The target was an L,D-transpeptidase from Rhodobacterales.

Target sequence: MDEIIIAVVDKSDQKLHLYENGLKKYSWEVSTARKGKVTPTGTWNAQWLSKHHKSSIYNNAPMPYSIFYHGNFAIHGTDQISRLGMPASSGCVRLHPENAAVLYAMVEQVGKSNFAVRVID

Starting nanobody (VHH), numbered sequentially along the chain: QVQLVESGGGLVQAGGSLRLSCAASGSISDILITGWYRQAPGKQRELVATIIAPTGIKYADSVKGRFTISRDNAKNTVYLQMNSLKPEDTAVYYCRHSILRDLRFEDYWGQGTQVTVSS

All structures and binding outcomes described here were computational predictions, and none was measured in the laboratory.

The first round, L32T+I52M, ranked far lower than the starting nanobody. Leu32 in CDR1 had rested against the target's Arg118, while Ile52 in CDR2 had touched the target's Ile4 and Asn114 and formed a backbone hydrogen bond with Asn45. The variant could not be placed on the target with confidence, so neither mutation could be singled out. The starting sequence remained the working design.

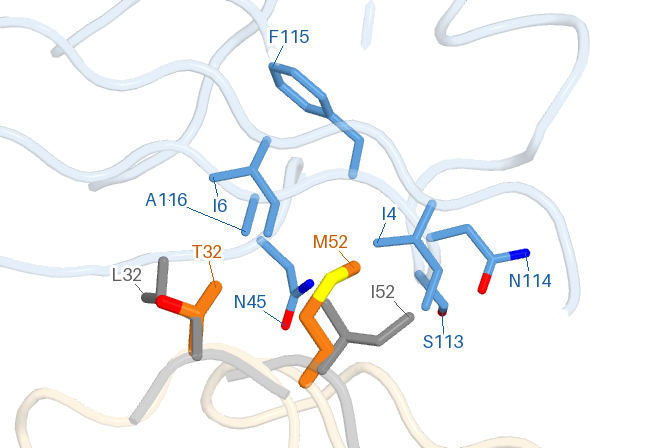
L32T+I52M near the target's Ile4, Ile6, Asn45 and Asn114, with old side chains in gray, new ones in orange and target residues in blue. Dashes in these pictures mark polar contacts in a single prediction; the description keeps to bonds found in a majority of the models.

D30E+F105K also underperformed badly in silico. Asp30 in CDR1 had formed a salt bridge with the target's Arg118, and Phe105 in CDR3 had lain against its Ile6, Tyr19 and Gly22. No reliable complex emerged. Glutamate preserved the charge at position 30, so placing a charged lysine on the largely nonpolar patch under Phe105 seemed the likelier problem.

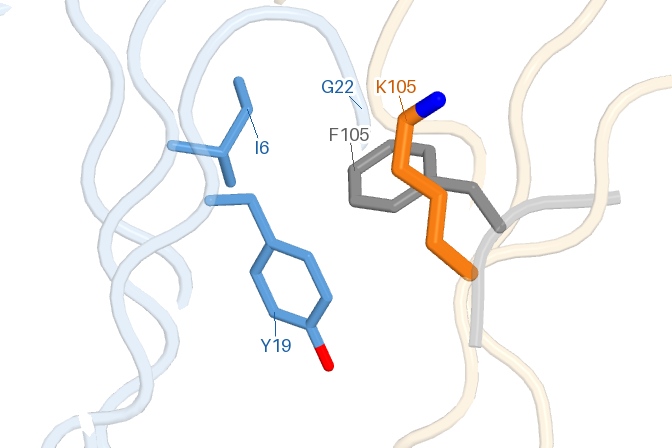
F105K beside the target's Ile6, Tyr19 and Gly22.

A53G was predicted to be beneficial and entered the working design. Ala53 in CDR2 had made a backbone hydrogen bond to the target's Asn45, whereas Gly53 only grazed Thr43, Asn45 and Ala116. The contacts alone did not explain the gain. Losing the methyl group may have relieved crowding or let the loop bend more comfortably.

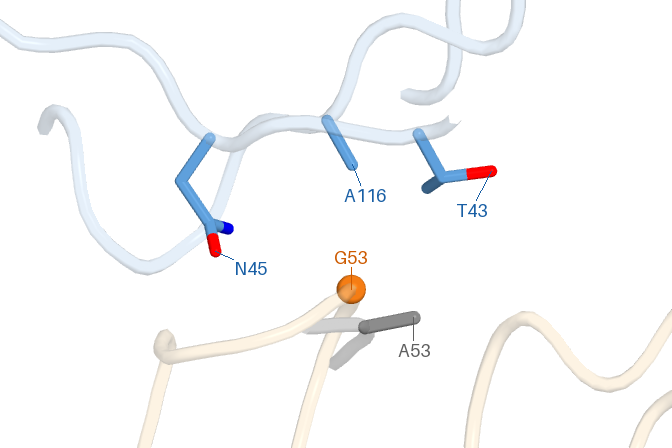
A53G near the target's Thr43, Asn45 and Ala116.

The next round, D30E+G53H, ranked far below the new working design. Glu30 kept the salt bridge to the target's Arg118, lay against that residue and added a hydrogen bond to Thr43. His53 leaned on the target's Thr43 and hydrogen-bonded to Asn45 through the backbone. These extra contacts did not help, perhaps because a ring was too bulky for the space glycine had occupied.

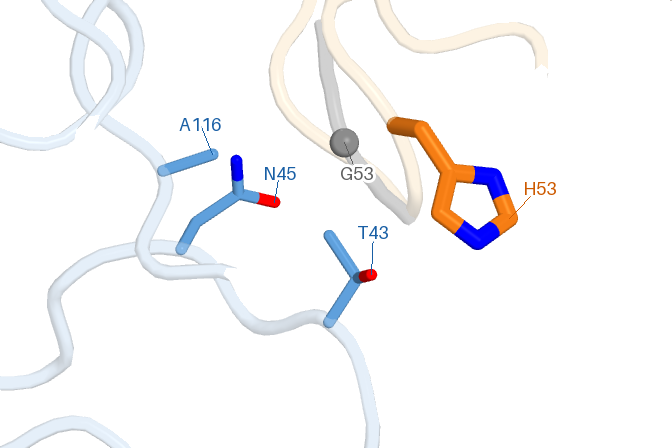
G53H with the target's Thr43, Asn45 and Ala116.

K58M+L100T was predicted to be strongly deleterious. In CDR2, Lys58 had sat against the target's Asp2, but the uncharged Met58 contacted Asn114 instead. In CDR3, Leu100 had covered the target's Val8, while the shorter, more polar Thr100 merely brushed Arg118. Losing either the positive charge near an acid or the hydrophobic contact could have been costly.

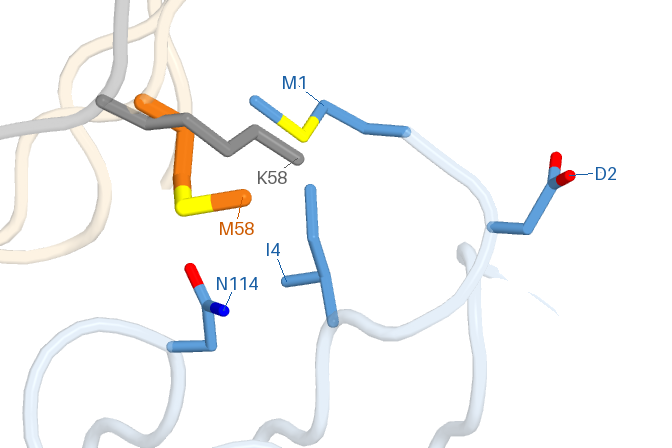
K58M near the target's Met1, Asp2, Ile4 and Asn114.

With P54Y+G56Y, the design again ranked much lower. Pro54 had fitted against the target's Thr43 and Trp44, and the Gly56 backbone had hydrogen-bonded to Asn45. The variant had no dependable binding position. Proline and glycine often set the shape of a tight turn, and two large aromatic residues plausibly disrupted this one in CDR2.

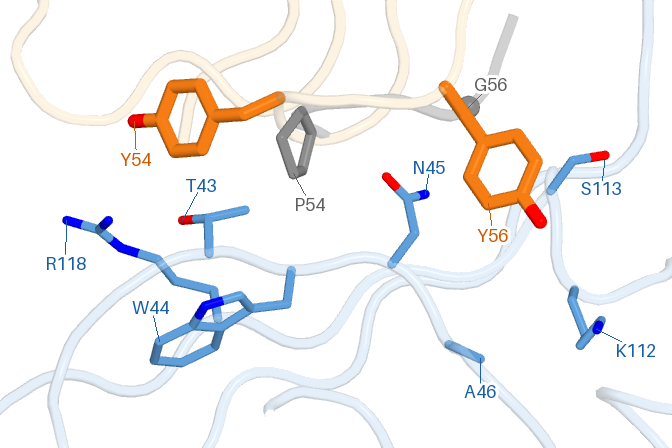
P54Y+G56Y near the target's Thr43, Trp44, Asn45 and Ser113.

I52T+K58R outperformed the working design in silico, and both mutations were carried forward. Thr52 retained the isoleucine's contacts with the target's Ile4, Asn114 and Asn45 and added Phe115. Where Lys58 had simply touched the target's Asp2, Arg58 formed a salt bridge with it, reached Asn114 and hydrogen-bonded to the Met1 backbone. The binder's Leu32 and Ile33 also gained contact with the target's Ile6, and framework Leu47 with Asp2. The smaller threonine may have allowed closer seating, although this round could not divide the credit.

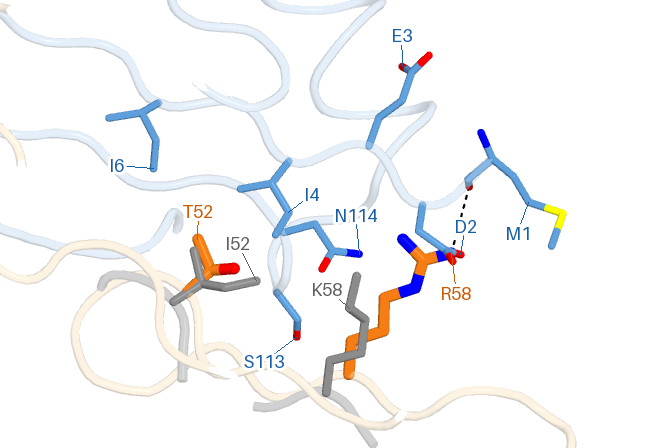
I52T+K58R among the target's Met1, Asp2, Ile4, Ile6 and Asn114.

T52I+T55S ranked lower. Ser55 kept the hydrogen bonds that Thr55 had made to the target's Asn45, and the binder's Pro54 now touched that residue too. The restored Ile52, however, lacked the contact with the target's Phe115. The contacts of Leu32 and Ile33 with the target's Ile6, and of Leu47 with Asp2, also disappeared. This reversal suggested that the closer fit depended on Thr52.

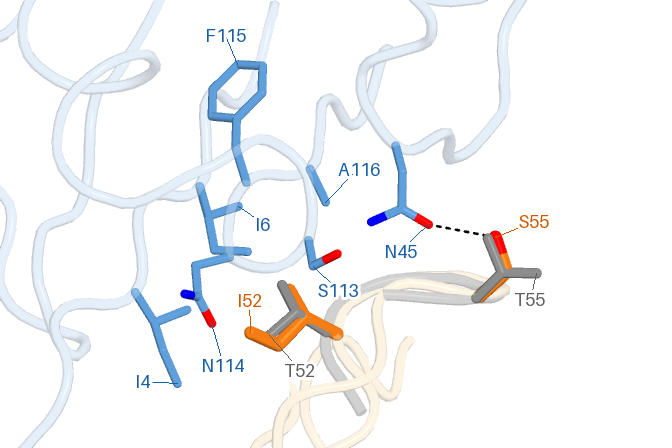
T52I+T55S near the target's Ile4, Asn45, Asn114 and Phe115.

On its own, G56A was predicted to be highly deleterious. Ala56 preserved the backbone hydrogen bond to the target's Asn45 and newly touched Ser113. Elsewhere, Leu32 lost the target's Ile6, Thr52 lost Phe115, and Arg58 lost its hydrogen bond to the Met1 backbone. A single methyl group apparently shifted the binder, through crowding or by disfavoring a backbone shape that suited glycine.

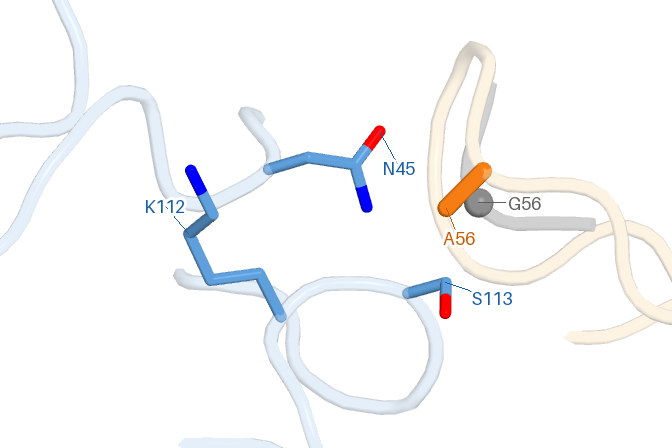
G56A beside the target's Asn45, Lys112 and Ser113.

I31V ranked higher and joined the working design. Neither isoleucine nor valine at this CDR1 position made steady contact with the target, and the only other change was that the binder's Thr50 stopped touching the target's Ile4. The contacts left the improvement unexplained, though an indirect effect on loop shape was possible.

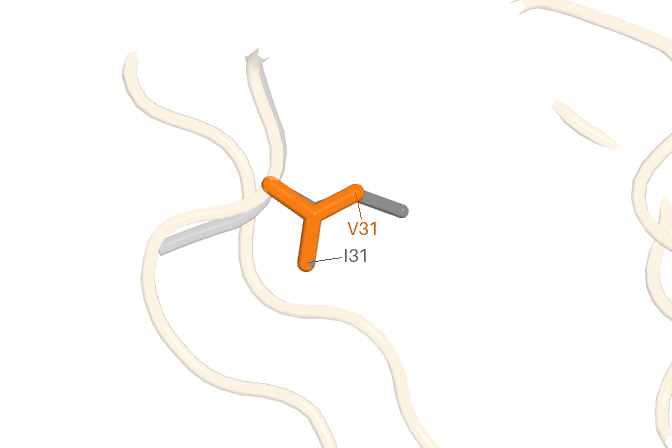
I31V, with no target residue close enough to be drawn.

The reversion R58K was predicted to be neutral, and Arg58 stayed. Lys58 kept the salt bridge to the target's Asp2 but lacked the arginine's broader contact with Asp2 and Asn114, while the binder's Leu47 picked up Met1. Either positive side chain seemed adequate, which pointed to Thr52 as the main source of the earlier gain from I52T+K58R.

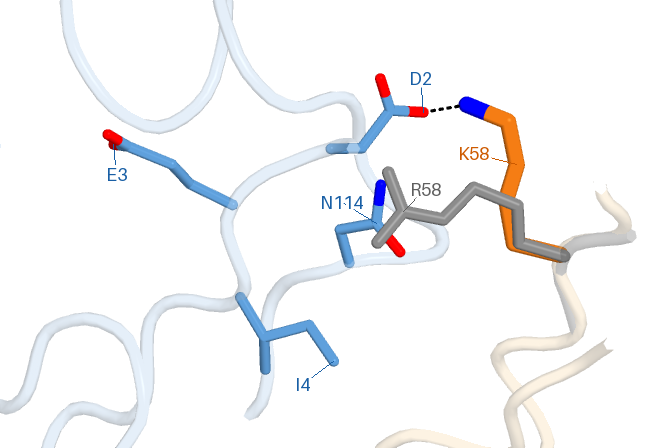
R58K near the target's Asp2, Glu3, Ile4 and Asn114.

T55S alone left the ranking essentially unchanged and was not adopted. Serine, which shares threonine's hydroxyl group, maintained the backbone and side-chain hydrogen bonds to the target's Asn45, and the binder's Pro54 again gained contact with that residue. The threonine methyl appeared dispensable, making T52I the probable cause of the loss with T52I+T55S.

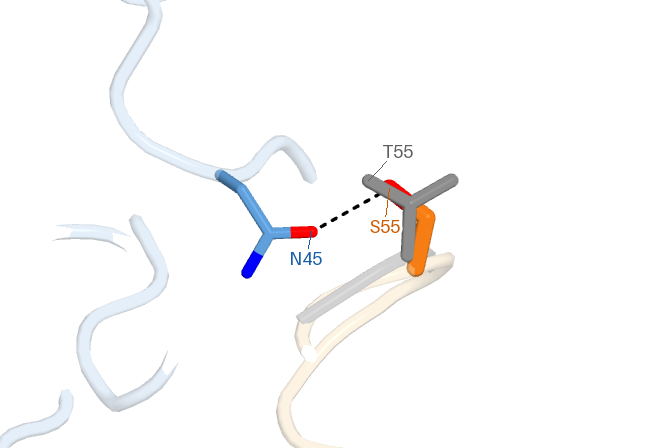
T55S next to the target's Asn45.

D30E by itself performed about as well as the working design in silico, so Asp30 remained. By this stage the aspartate was only in marginal contact with the target's Arg118, and the longer glutamate restored a salt bridge. That ion pair evidently added little, perhaps because water competed for the charges. The result also implicated F105K and G53H in the earlier pairs containing D30E.

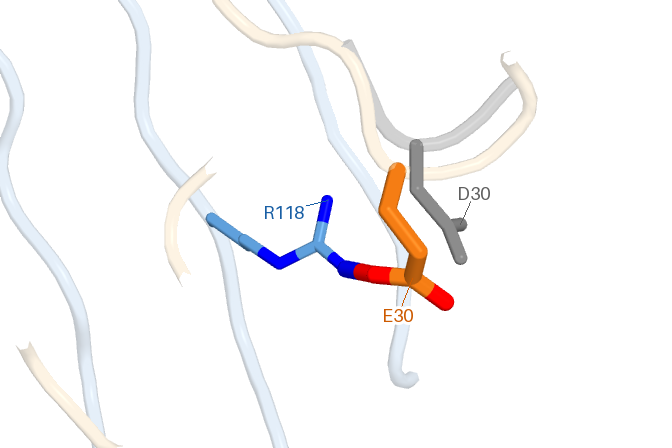
D30E with the target's Arg118.

Another mutation predicted to be neutral was L103M, which was likewise set aside. Like Leu103 in CDR3, methionine lay against the target's His17 and formed a backbone hydrogen bond with Tyr19, and it additionally reached Val8. The backbone bond did not require a particular side chain, and either hydrophobic residue seemed to cover this strand surface adequately.

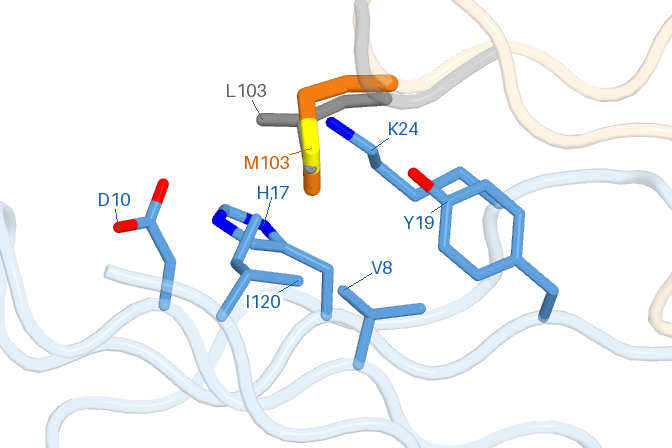
L103M near the target's Val8, His17 and Tyr19.

G53K+R58H fell far below the working design in the ranking. Gly53 had sat lightly by the target's Thr43, Asn45 and Ala116, and Arg58 had paired with Asp2 and touched Asn114. The variant's placement was too uncertain to give new contacts. Lysine may have crowded the turn, while the shorter, mostly uncharged histidine was probably a poor partner for the acid.

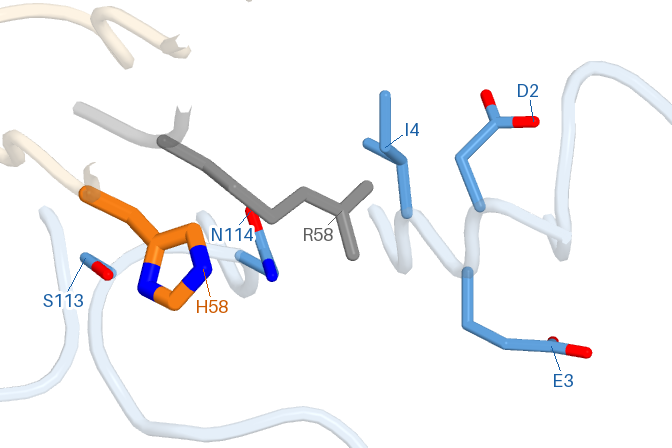
R58H near the target's Asp2, Ile4 and Asn114.

G53M alone underperformed by a wide margin in silico. Met53 made a backbone hydrogen bond to the target's Asn45 that glycine had lacked, but the binder's Thr52 lost Phe115. Alanine, histidine and methionine had all made this bond, and each of those designs ranked below its glycine counterpart. Small size or backbone freedom therefore seemed to matter more at position 53.

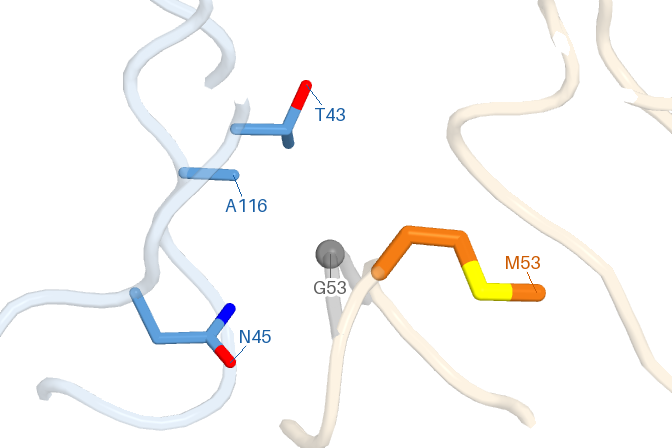
G53M beside the target's Thr43, Asn45 and Ala116.

A large drop in rank followed R58T. Arg58 had supplied the salt bridge to the target's Asp2 and a contact with Asn114, and with threonine there no trustworthy complex was predicted. Since lysine had been tolerated, the position appeared to need a long, positively charged side chain, consistent with the poor showing of the pairs containing Met58 or His58.

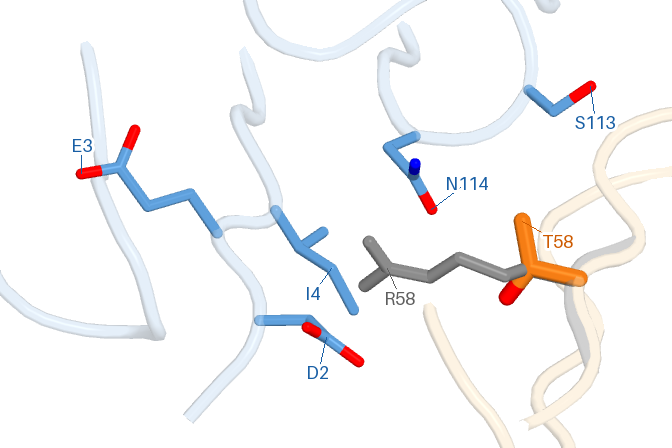
R58T, laid onto the earlier design's pose, near the target's Asp2, Ile4 and Asn114.

R104W was predicted to be deleterious, though less severely. Arg104 in CDR3 had only skimmed the target's Tyr19, and Trp104 found no steady contact at all. The contacts offered little explanation, but an exposed aromatic ring without a partner may have suited the loop less well than a charged residue.

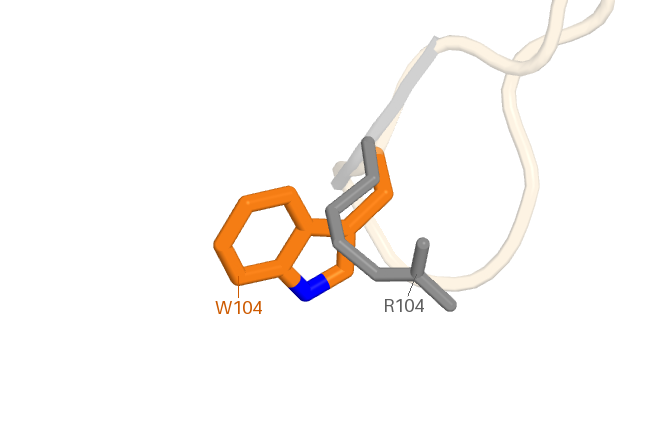
R104W, with no target residue near enough to be shown.

The best design overall carried I31V+I52T+A53G+K58R. It ranked far higher than the starting nanobody, and its interface was predicted with confidence.

Final sequence: QVQLVESGGGLVQAGGSLRLSCAASGSISDVLITGWYRQAPGKQRELVATITGPTGIRYADSVKGRFTISRDNAKNTVYLQMNSLKPEDTAVYYCRHSILRDLRFEDYWGQGTQVTVSS

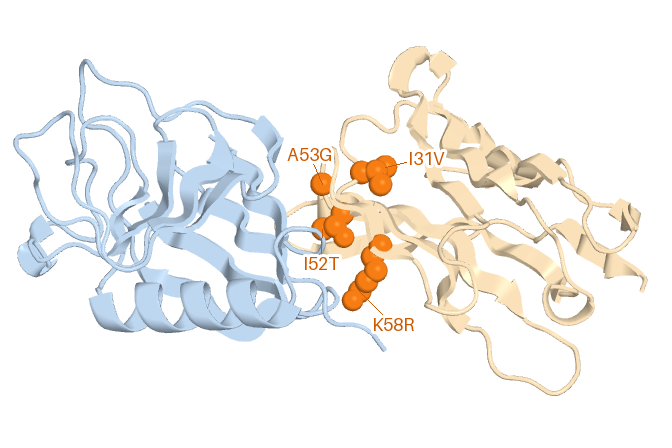
The final complex, with the target in pale blue, the binder in pale orange and the side chains that differ from the start as orange spheres.

For this target, the predictions favored a compact CDR2 turn hydrogen-bonded to the target's Asn45. That meant threonine over isoleucine at binder position 52, glycine at 53 and 56, and a small hydroxyl residue, threonine or serine, at 55. Pro54 sat against the target's Thr43 and Trp44, though it was never mutated alone. Position 58 called for arginine or lysine to pair with the target's Asp2.

The rest of the modelled interface was mostly hydrophobic. The binder's Leu32 and Ile33 covered the target's Ile4, Ile6 and Arg118, while Leu100, Phe105 and leucine or methionine at 103 covered Ile6, Val8, His17 and Tyr19. The evidence for keeping positions 32, 100 and 105 nonpolar came only from paired mutations. Valine was preferred to isoleucine at 31 for unclear reasons, and either acidic residue served at 30.

The predictions argued against added bulk at binder positions 53 and 56, loss of the positive charge at 58, tryptophan at 104 and, less directly, lysine at 105. An extra hydrogen bond or salt bridge did not by itself improve predicted binding, and the fit of the CDR2 turn appeared to count for more.